# Mutating a minibinder against an ASCH domain protein

The target was an ASCH domain-containing protein from Actinomycetes, possibly a single domain of a longer chain.

Target sequence: MQASLFDGDDTLDAEPVLMALHEEYYQLIWQGLKRHEFRRRFLSGRATTWYVYLNAPVSRLGAVIDLGPAVVDTPEVVAAIAEQARPGNGASVLEYVRDLEQAYAIPILRVREYAGVSAEELRAELGAWHPPQGYLRLRNPANLDLLRICEKVTSGAPLREMSIQHP

Starting design, a helical minibinder of 77 residues: GVTEEELRKAFEAIKKQQNGELQDQIVDLAKKGMSDEALLRLMLRVAALPGDKFKDEGEYFKRVEEIVKEVEKEVAQ

In silico complex, binder last:
Amino acid sequence: MQASLFDGDDTLDAEPVLMALHEEYYQLIWQGLKRHEFRRRFLSGRATTWYVYLNAPVSRLGAVIDLGPAVVDTPEVVAAIAEQARPGNGASVLEYVRDLEQAYAIPILRVREYAGVSAEELRAELGAWHPPQGYLRLRNPANLDLLRICEKVTSGAPLREMSIQHP
Amino acid sequence: GVTEEELRKAFEAIKKQQNGELQDQIVDLAKKGMSDEALLRLMLRVAALPGDKFKDEGEYFKRVEEIVKEVEKEVAQ
Repeated sequence: MQASLFDGDDTLDAEPVLMALHEEYYQLIWQGLKRHEFRRRFLSGRATTWYVYLNAPVSRLGAVIDLGPAVVDTPEVVAAIAEQARPGNGASVLEYVRDLEQAYAIPILRVREYAGVSAEELRAELGAWHPPQGYLRLRNPANLDLLRICEKVTSGAPLREMSIQHP
Repeated sequence: GVTEEELRKAFEAIKKQQNGELQDQIVDLAKKGMSDEALLRLMLRVAALPGDKFKDEGEYFKRVEEIVKEVEKEVAQ
């Protein structure tokens, strides 16, 4: 009976989230130099659909990334994954997560780019908008209008698409 | 002492920011045994943060972690 205030419905389908991403890191995905997303905290045990808000100066909801289940391990193991994809990235990731017992290496499986919608269009549709700090869970009732926008702008054929294989 | 209604009201203020990661962090702290007083102080201060004024999420969550440490110290005194 405890923790009923915090109960959620965990399904087997991918969890839709929205997170920001800087353009330079977004471009590393297309270059094959970013194969995981690294985070201090994330969902575990399931795949996620990442609706990407590209930060200023782009300022657009403009991509969707299919994320596999996170690898949850020590900072050192997570940093080693980062080093394998891009030399020198292991040190950067380690600095970011070294104080944690566990960190998250989240495999990027597929990226699709769309024309999307600008921050101005989001503001008009939602009444208010600013880039998120962290991940938004789009099935949260407070985010259902945002989820509908994400689904609408990604409903057609992407402008470009790439799949990433993981061993 | 701190009531369930006070905690619920403070968490509703957090939900208005629509930040799932922040919400998940607060839930984890509660599950790991943060006291009701510390949780209330944390939620009220974090709800007052001007989220759109932070350079990026790293600076935002660094500030959140500083507040966690502050409220734990205050309550321990």

The site comprised the target's Arg39, on a strand, and loop residues including Arg41, His130, Gln133 to Arg137, Asn140 and Asn143. The binder met it mainly through helix 2, helix 4 and the loops preceding them. All structures and effects on binding were predicted by computer, and none was measured.

Each round mutated the best design so far, called the reference, which was replaced only when a variant outperformed it.

## The helices and their connecting loops

Due to A47L, the predicted interaction was undermined in the first round. Neither alanine nor leucine at this helix 3 position touched the target steadily, but the binder's Phe54 and Glu57 lost backbone hydrogen bonds to target Gln133. The bulkier side chain may have displaced the following loop.

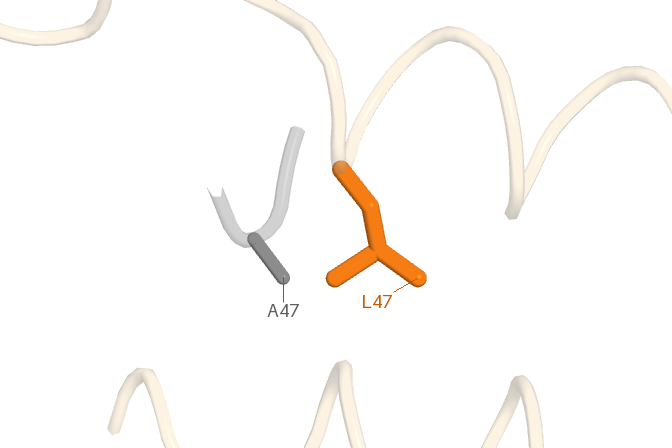
A47L, with no target residue near enough to draw; in all close-ups the old side chain is gray, the new one orange and target residues blue. These views use one predicted model apiece and draw its polar contacts as dashes; only those that persist from model to model count as bonds in the text.

As a variant of the reference, D56E with Y60R was predicted to be a far weaker binder, with no reliable docking arrangement. The binder's loop residue Asp56 had only grazed target Gln133, whereas Tyr60 in helix 4 had rested against it. Trading that ring for a positive charge near an arginine-rich site was the likelier cause.

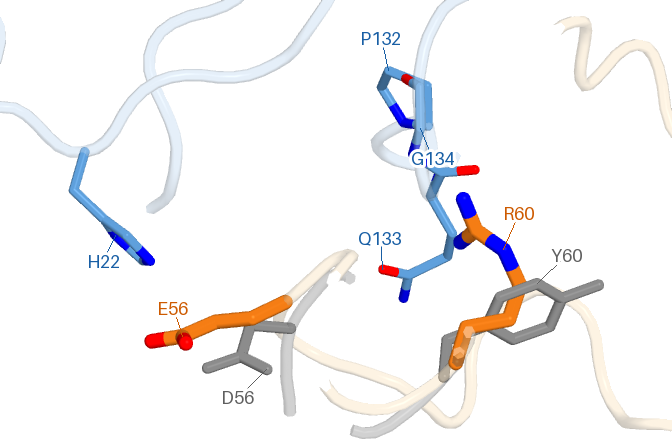
D56E and Y60R laid onto the earlier pose, with target His22, Pro132, Gln133 and Gly134.

Modelled engagement of the target by the G20S, D52E variant intensified, and it became the reference. In helix 2, Ser20 kept glycine's backbone hydrogen bond with target Tyr135, nestled against Tyr135, Leu136 and Arg137, and added hydrogen bonds to Asn140 and the Arg137 backbone. The binder's loop residue 52 lay against target His130 as either acid. The new contacts pointed to serine, although the mutations were made together.

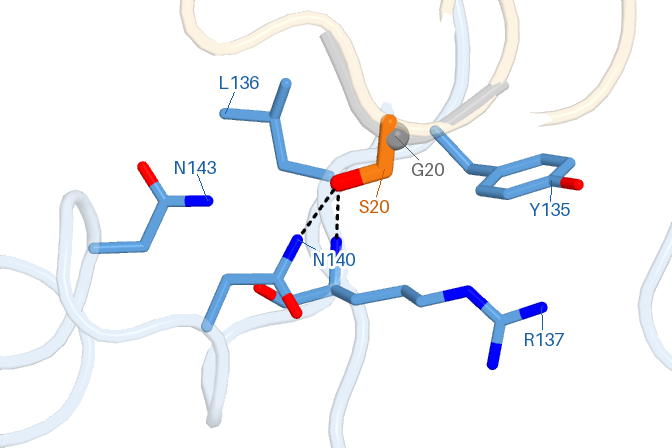
G20S beside target Tyr135, Leu136, Arg137, Asn140 and Asn143.

## Helix 2 and the target's arginines

For E21F with Q25W, both in helix 2, predicted affinity was greatly diminished. The binder's Glu21 had formed a salt bridge with target Arg39 and hydrogen bonds with the Tyr135 backbone. Phenylalanine lost these and merely leaned on target Gln133 to Tyr135, while Trp25 lay against target Arg41 as glutamine had. The binder also shifted on the site.

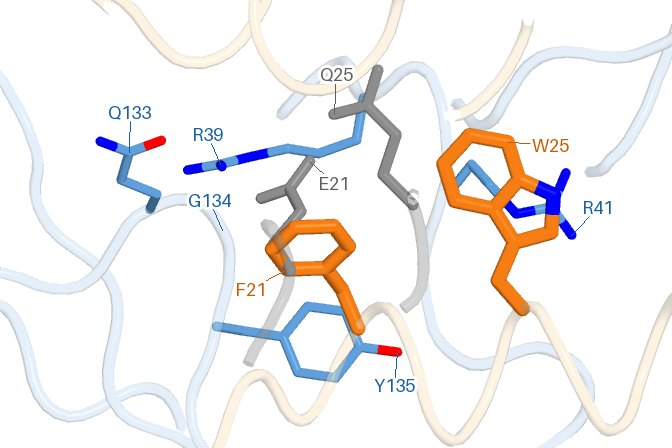
E21F and Q25W with target Arg39, Arg41, Gln133, Gly134 and Tyr135.

With E21Y alone, predicted binding suffered severely, and no convincing complex emerged. This round isolated position 21 and suggested that a neutral ring, even one bearing a hydroxyl, could not replace the carboxylate facing target Arg39.

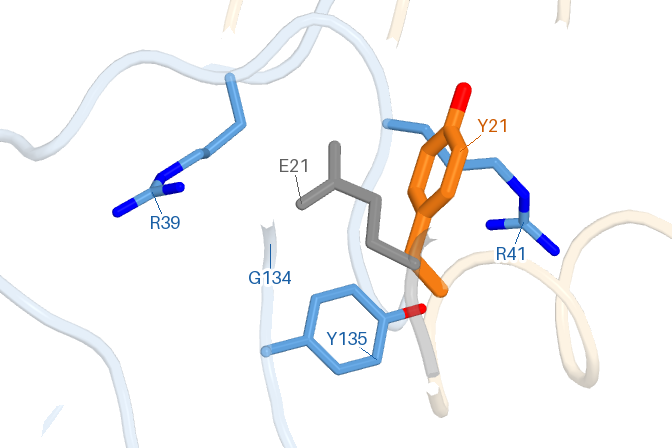
E21Y with target Arg39, Arg41, Gly134 and Tyr135.

Per the model, binding after E21D with D56Y moved downward. The binder's shorter Asp21 retained the hydrogen bonds to target Tyr135, but its salt bridge went to Arg41 instead of Arg39. Tyr56 settled against target His22. Charge alone seemed insufficient without glutamate's reach, though the second mutation clouded that inference.

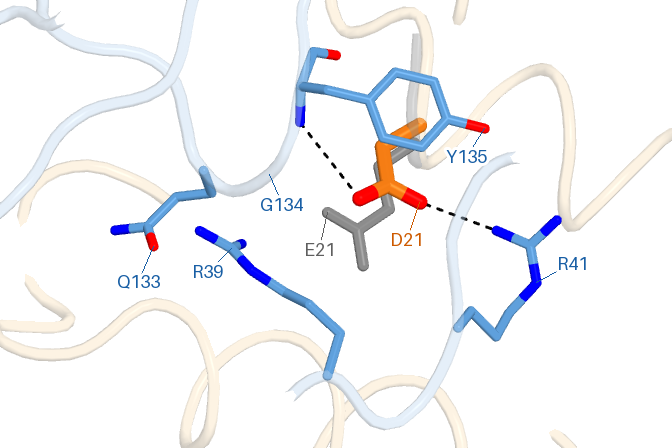
E21D with target Arg39, Arg41, Gln133, Gly134 and Tyr135.

Due to Q25R with F54Q, the computed interaction was weakened. The binder's Arg25 placed a positive charge beside target Arg41, and loop residue 54 lost its backbone hydrogen bond to target Gln133. Bonds from the binder's Asn19 and Glu57 to Gln133 also disappeared. Repulsion and a loosened loop were both plausible causes.

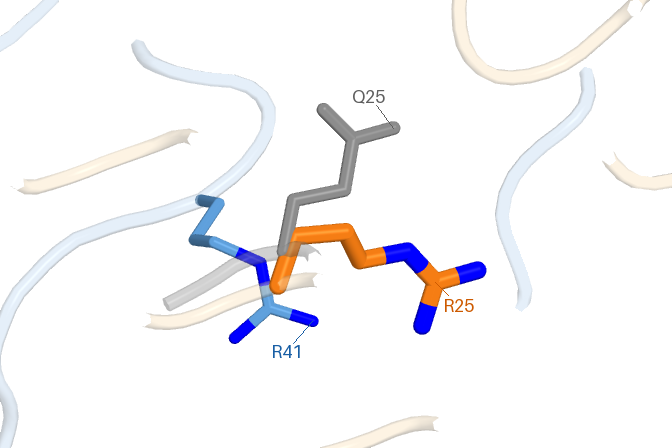
Q25R beside target Arg41.

Against the reference, S20V with E21I was expected to be a much weaker binder, and it could not be placed with confidence. These branched hydrophobic residues removed the hydroxyl and carboxylate that had served target Asn140 and Arg39, probably leaving polar groups without partners.

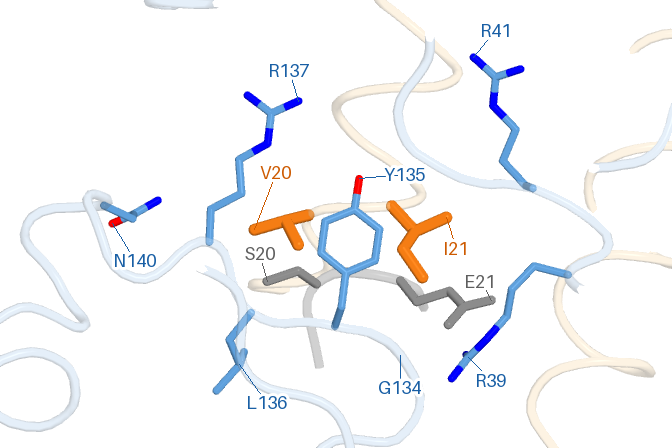
S20V and E21I with target Arg39, Arg41, Gly134 to Arg137 and Asn140.

Predicted engagement by the E21D, F61Y variant waned sharply, leaving no dependable pose. The binder's Phe61 in helix 4 had only brushed target Gln133 and Gly134. Because Asp21 had docked alongside D56Y, the added hydroxyl may have compounded the cost of the shorter acid.

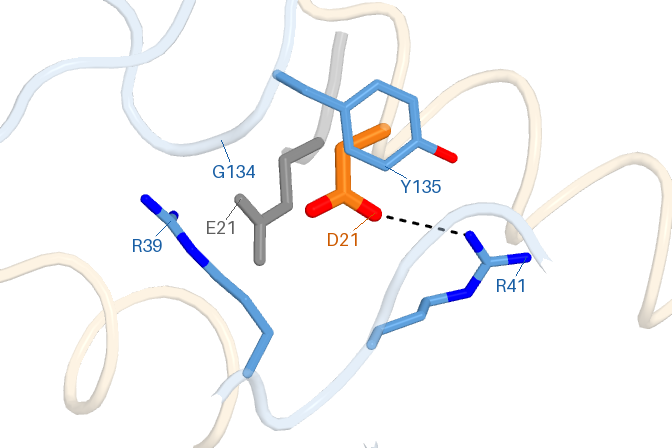
E21D with target Arg39, Arg41, Gly134 and Tyr135.

For S20Q with Q25W, modelled affinity fell below that of the reference. The binder's Gln20 kept most of serine's contacts but hydrogen-bonded to target Asn143 instead of Asn140, and Trp25 again lay against target Arg41. The binder's Gln18 lost its bonds to target Ala142 and Asn143. Either larger side chain might have fitted less comfortably.

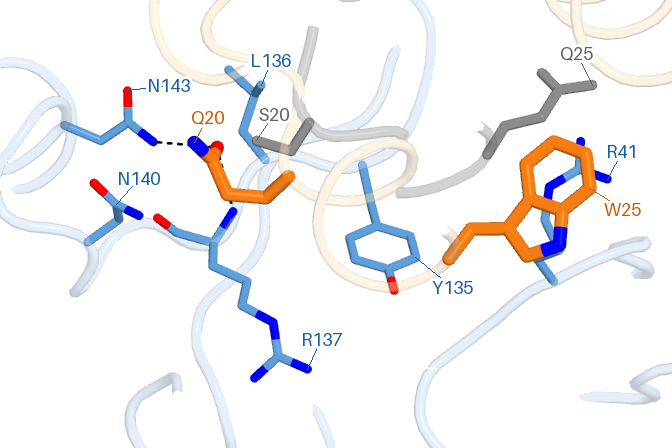
S20Q and Q25W with target Arg41, Tyr135 to Arg137, Asn140 and Asn143.

## The loops and the flanks of the site

With Q23E and G51S, predicted binding improved, and both were carried forward. The binder's residue 23, in helix 2, had no stable target contact before or after, and loop residue Ser51 kept glycine's backbone hydrogen bond to target Gln133. The binder's Glu57 gained packing against target Arg39, while Gln18 lost its hydrogen bonds and Glu52 left target His130. These contacts did not clearly explain the gain.

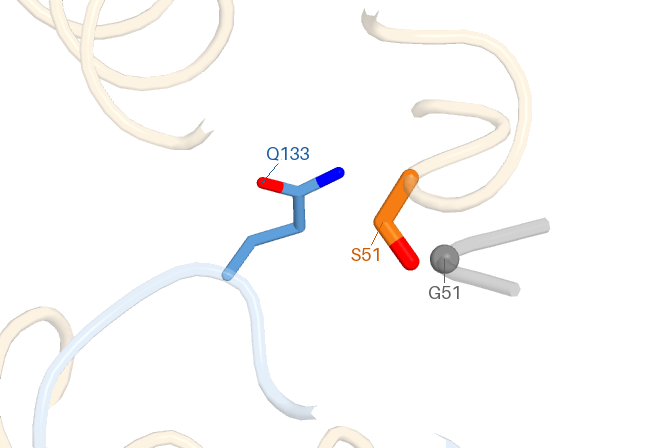
G51S beside target Gln133.

In the model, binding after E21V with K55L moved steeply downward, and no credible pose remained. The binder's loop residue Lys55 had scarcely reached target His22, so the loss of Glu21 and its bridge to target Arg39 was the more probable cause.

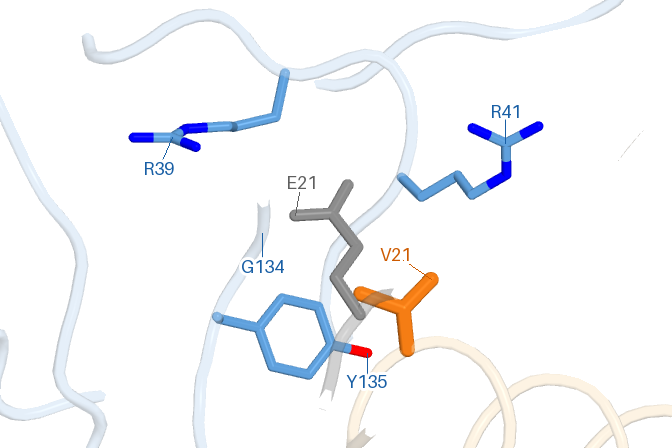
E21V with target Arg39, Arg41, Gly134 and Tyr135.

Due to E65P, the predicted interaction was badly undermined. In the reference, the binder's Glu65 had formed a salt bridge with target Arg40, despite lying near target Asp99. Proline made no lasting contact, the pose shifted, and the binder's Asn19 and Ser51 lost hydrogen bonds to target Gln133. Lacking an amide hydrogen, proline probably also distorted helix 4.

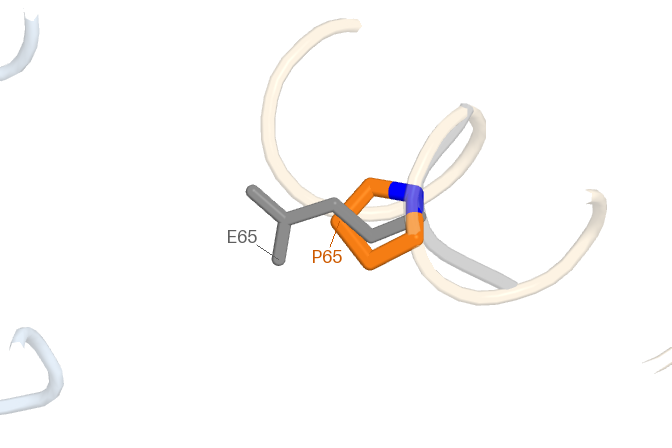
E65P, with the old binder laid onto the new pose and no target residue near enough to draw.

Q18G was predicted to be a stronger binder and became the reference. In the loop before helix 2, Gln18 had by then only skimmed target Pro132 and Leu136, whereas glycine formed a backbone hydrogen bond to target Asn143. The binder repositioned, returning Glu52 to target His130 and moving Glu57's packing from target Arg39 to Gly134. Glycine's small size and flexibility may have allowed a closer approach.

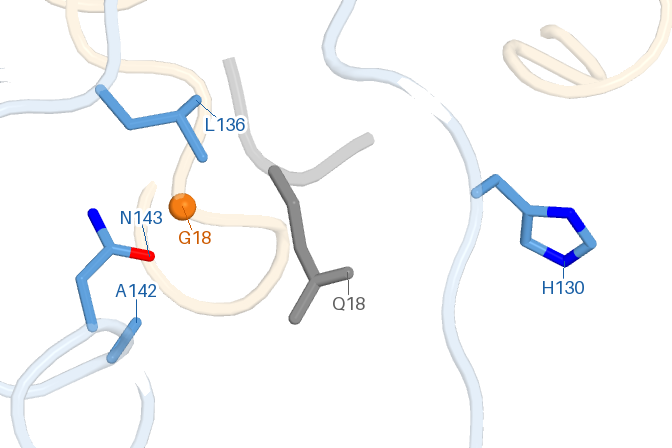
Q18G with target His130, Leu136, Ala142 and Asn143.

Computed engagement by the E52D variant persisted essentially unchanged, so the reference kept Glu52. Both acids rested against target His130. This indifference to length supported the idea that G20S had driven the earlier gain made with D52E.

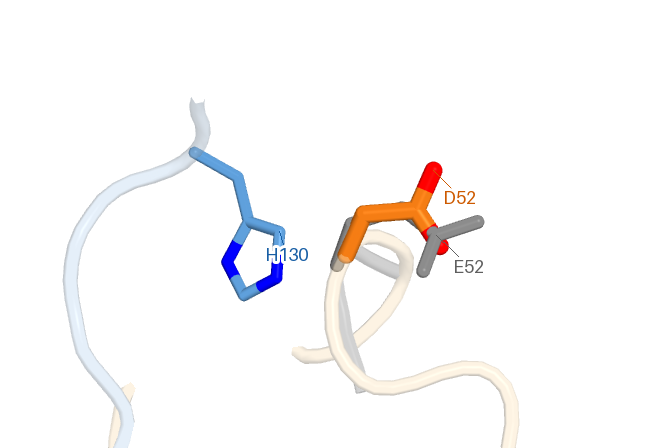
E52D beside target His130.

For D24N with F54L, predicted affinity dropped far below the reference, with no trustworthy pose. The binder's Asp24 in helix 2 had hydrogen-bonded to target Tyr135 and formed a salt bridge with Arg137, which neutral asparagine could not reproduce. Leucine may also have unsettled the loop through which Phe54 bonded to target Gln133.

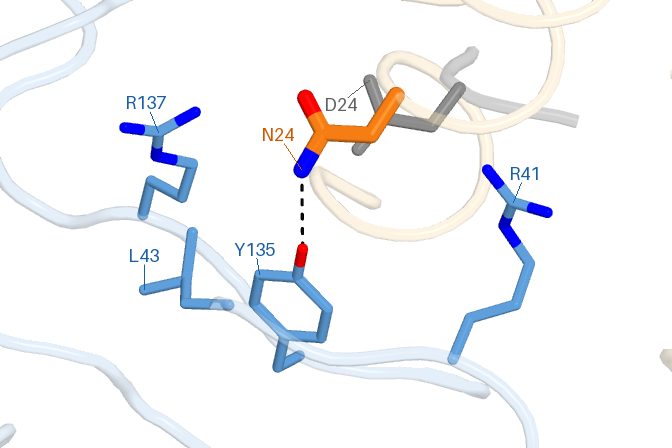
D24N with target Arg41, Leu43, Tyr135 and Arg137.

With Q25E and D56E, predicted binding was about the same, and neither was kept. The binder's Glu25 lay against target Arg41 without forming a salt bridge, while Glu56 gained a hydrogen bond to target His22. Tolerance of D56E here cast further suspicion on Y60R in their earlier pairing.

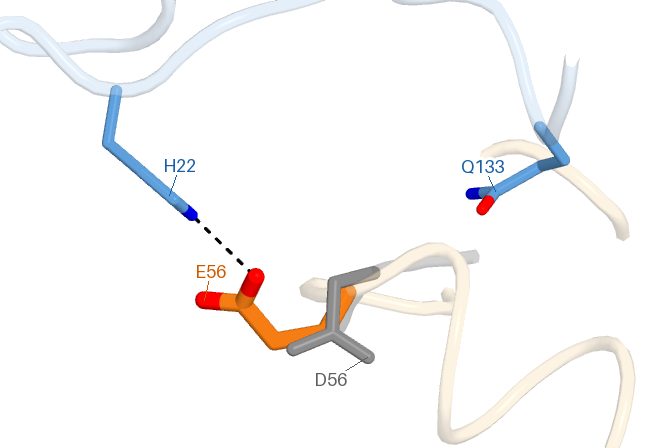
D56E with target His22 and Gln133.

## The complex as a whole

The best design carried Q18G, G20S, Q23E, G51S and D52E. It was predicted to bind far better than the start, with a confidently modelled interface.

Final sequence: GVTEEELRKAFEAIKKQGNSELEDQIVDLAKKGMSDEALLRLMLRVAALPSEKFKDEGEYFKRVEEIVKEVEKEVAQ

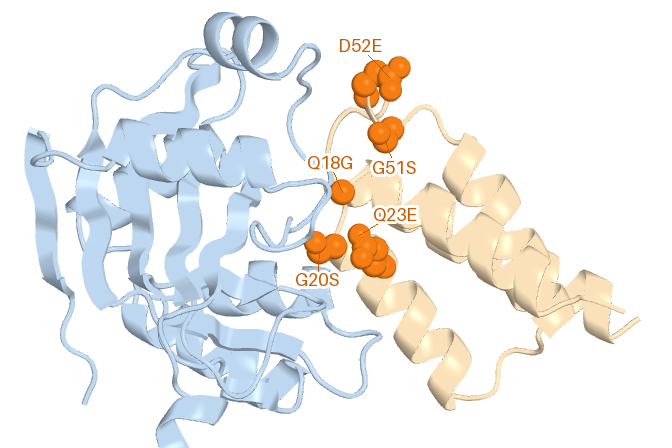
The final complex, with the target pale blue, the binder pale orange and side chains differing from the start as orange spheres.

The predictions favored acidic binder residues facing the target's arginines: Glu21 and Glu57 at Arg39, Asp24 at Arg137 and Asp28 at Arg41. Glu21 had the strongest support, since every variant replacing it fared worse, whereas Glu57 and Asp28 were never mutated. Along the target loop from Tyr135 to Asn143, small binder residues were preferred, with glycine at 18 and serine at 20. Target Gln133 was held by hydrogen bonds from the binder's Asn19, Ser51, Phe54 and Glu57, with Tyr60 resting against it.

Binder position 52 accepted either acid, and 25 and 56 tolerated glutamate together. The predictions argued against aromatic or hydrophobic residues at 21, proline at 65 and leucine at 47. Less certainly, because these came in pairs, they disfavored arginine at 25 or 60, neutralizing Asp24 and replacing Phe54.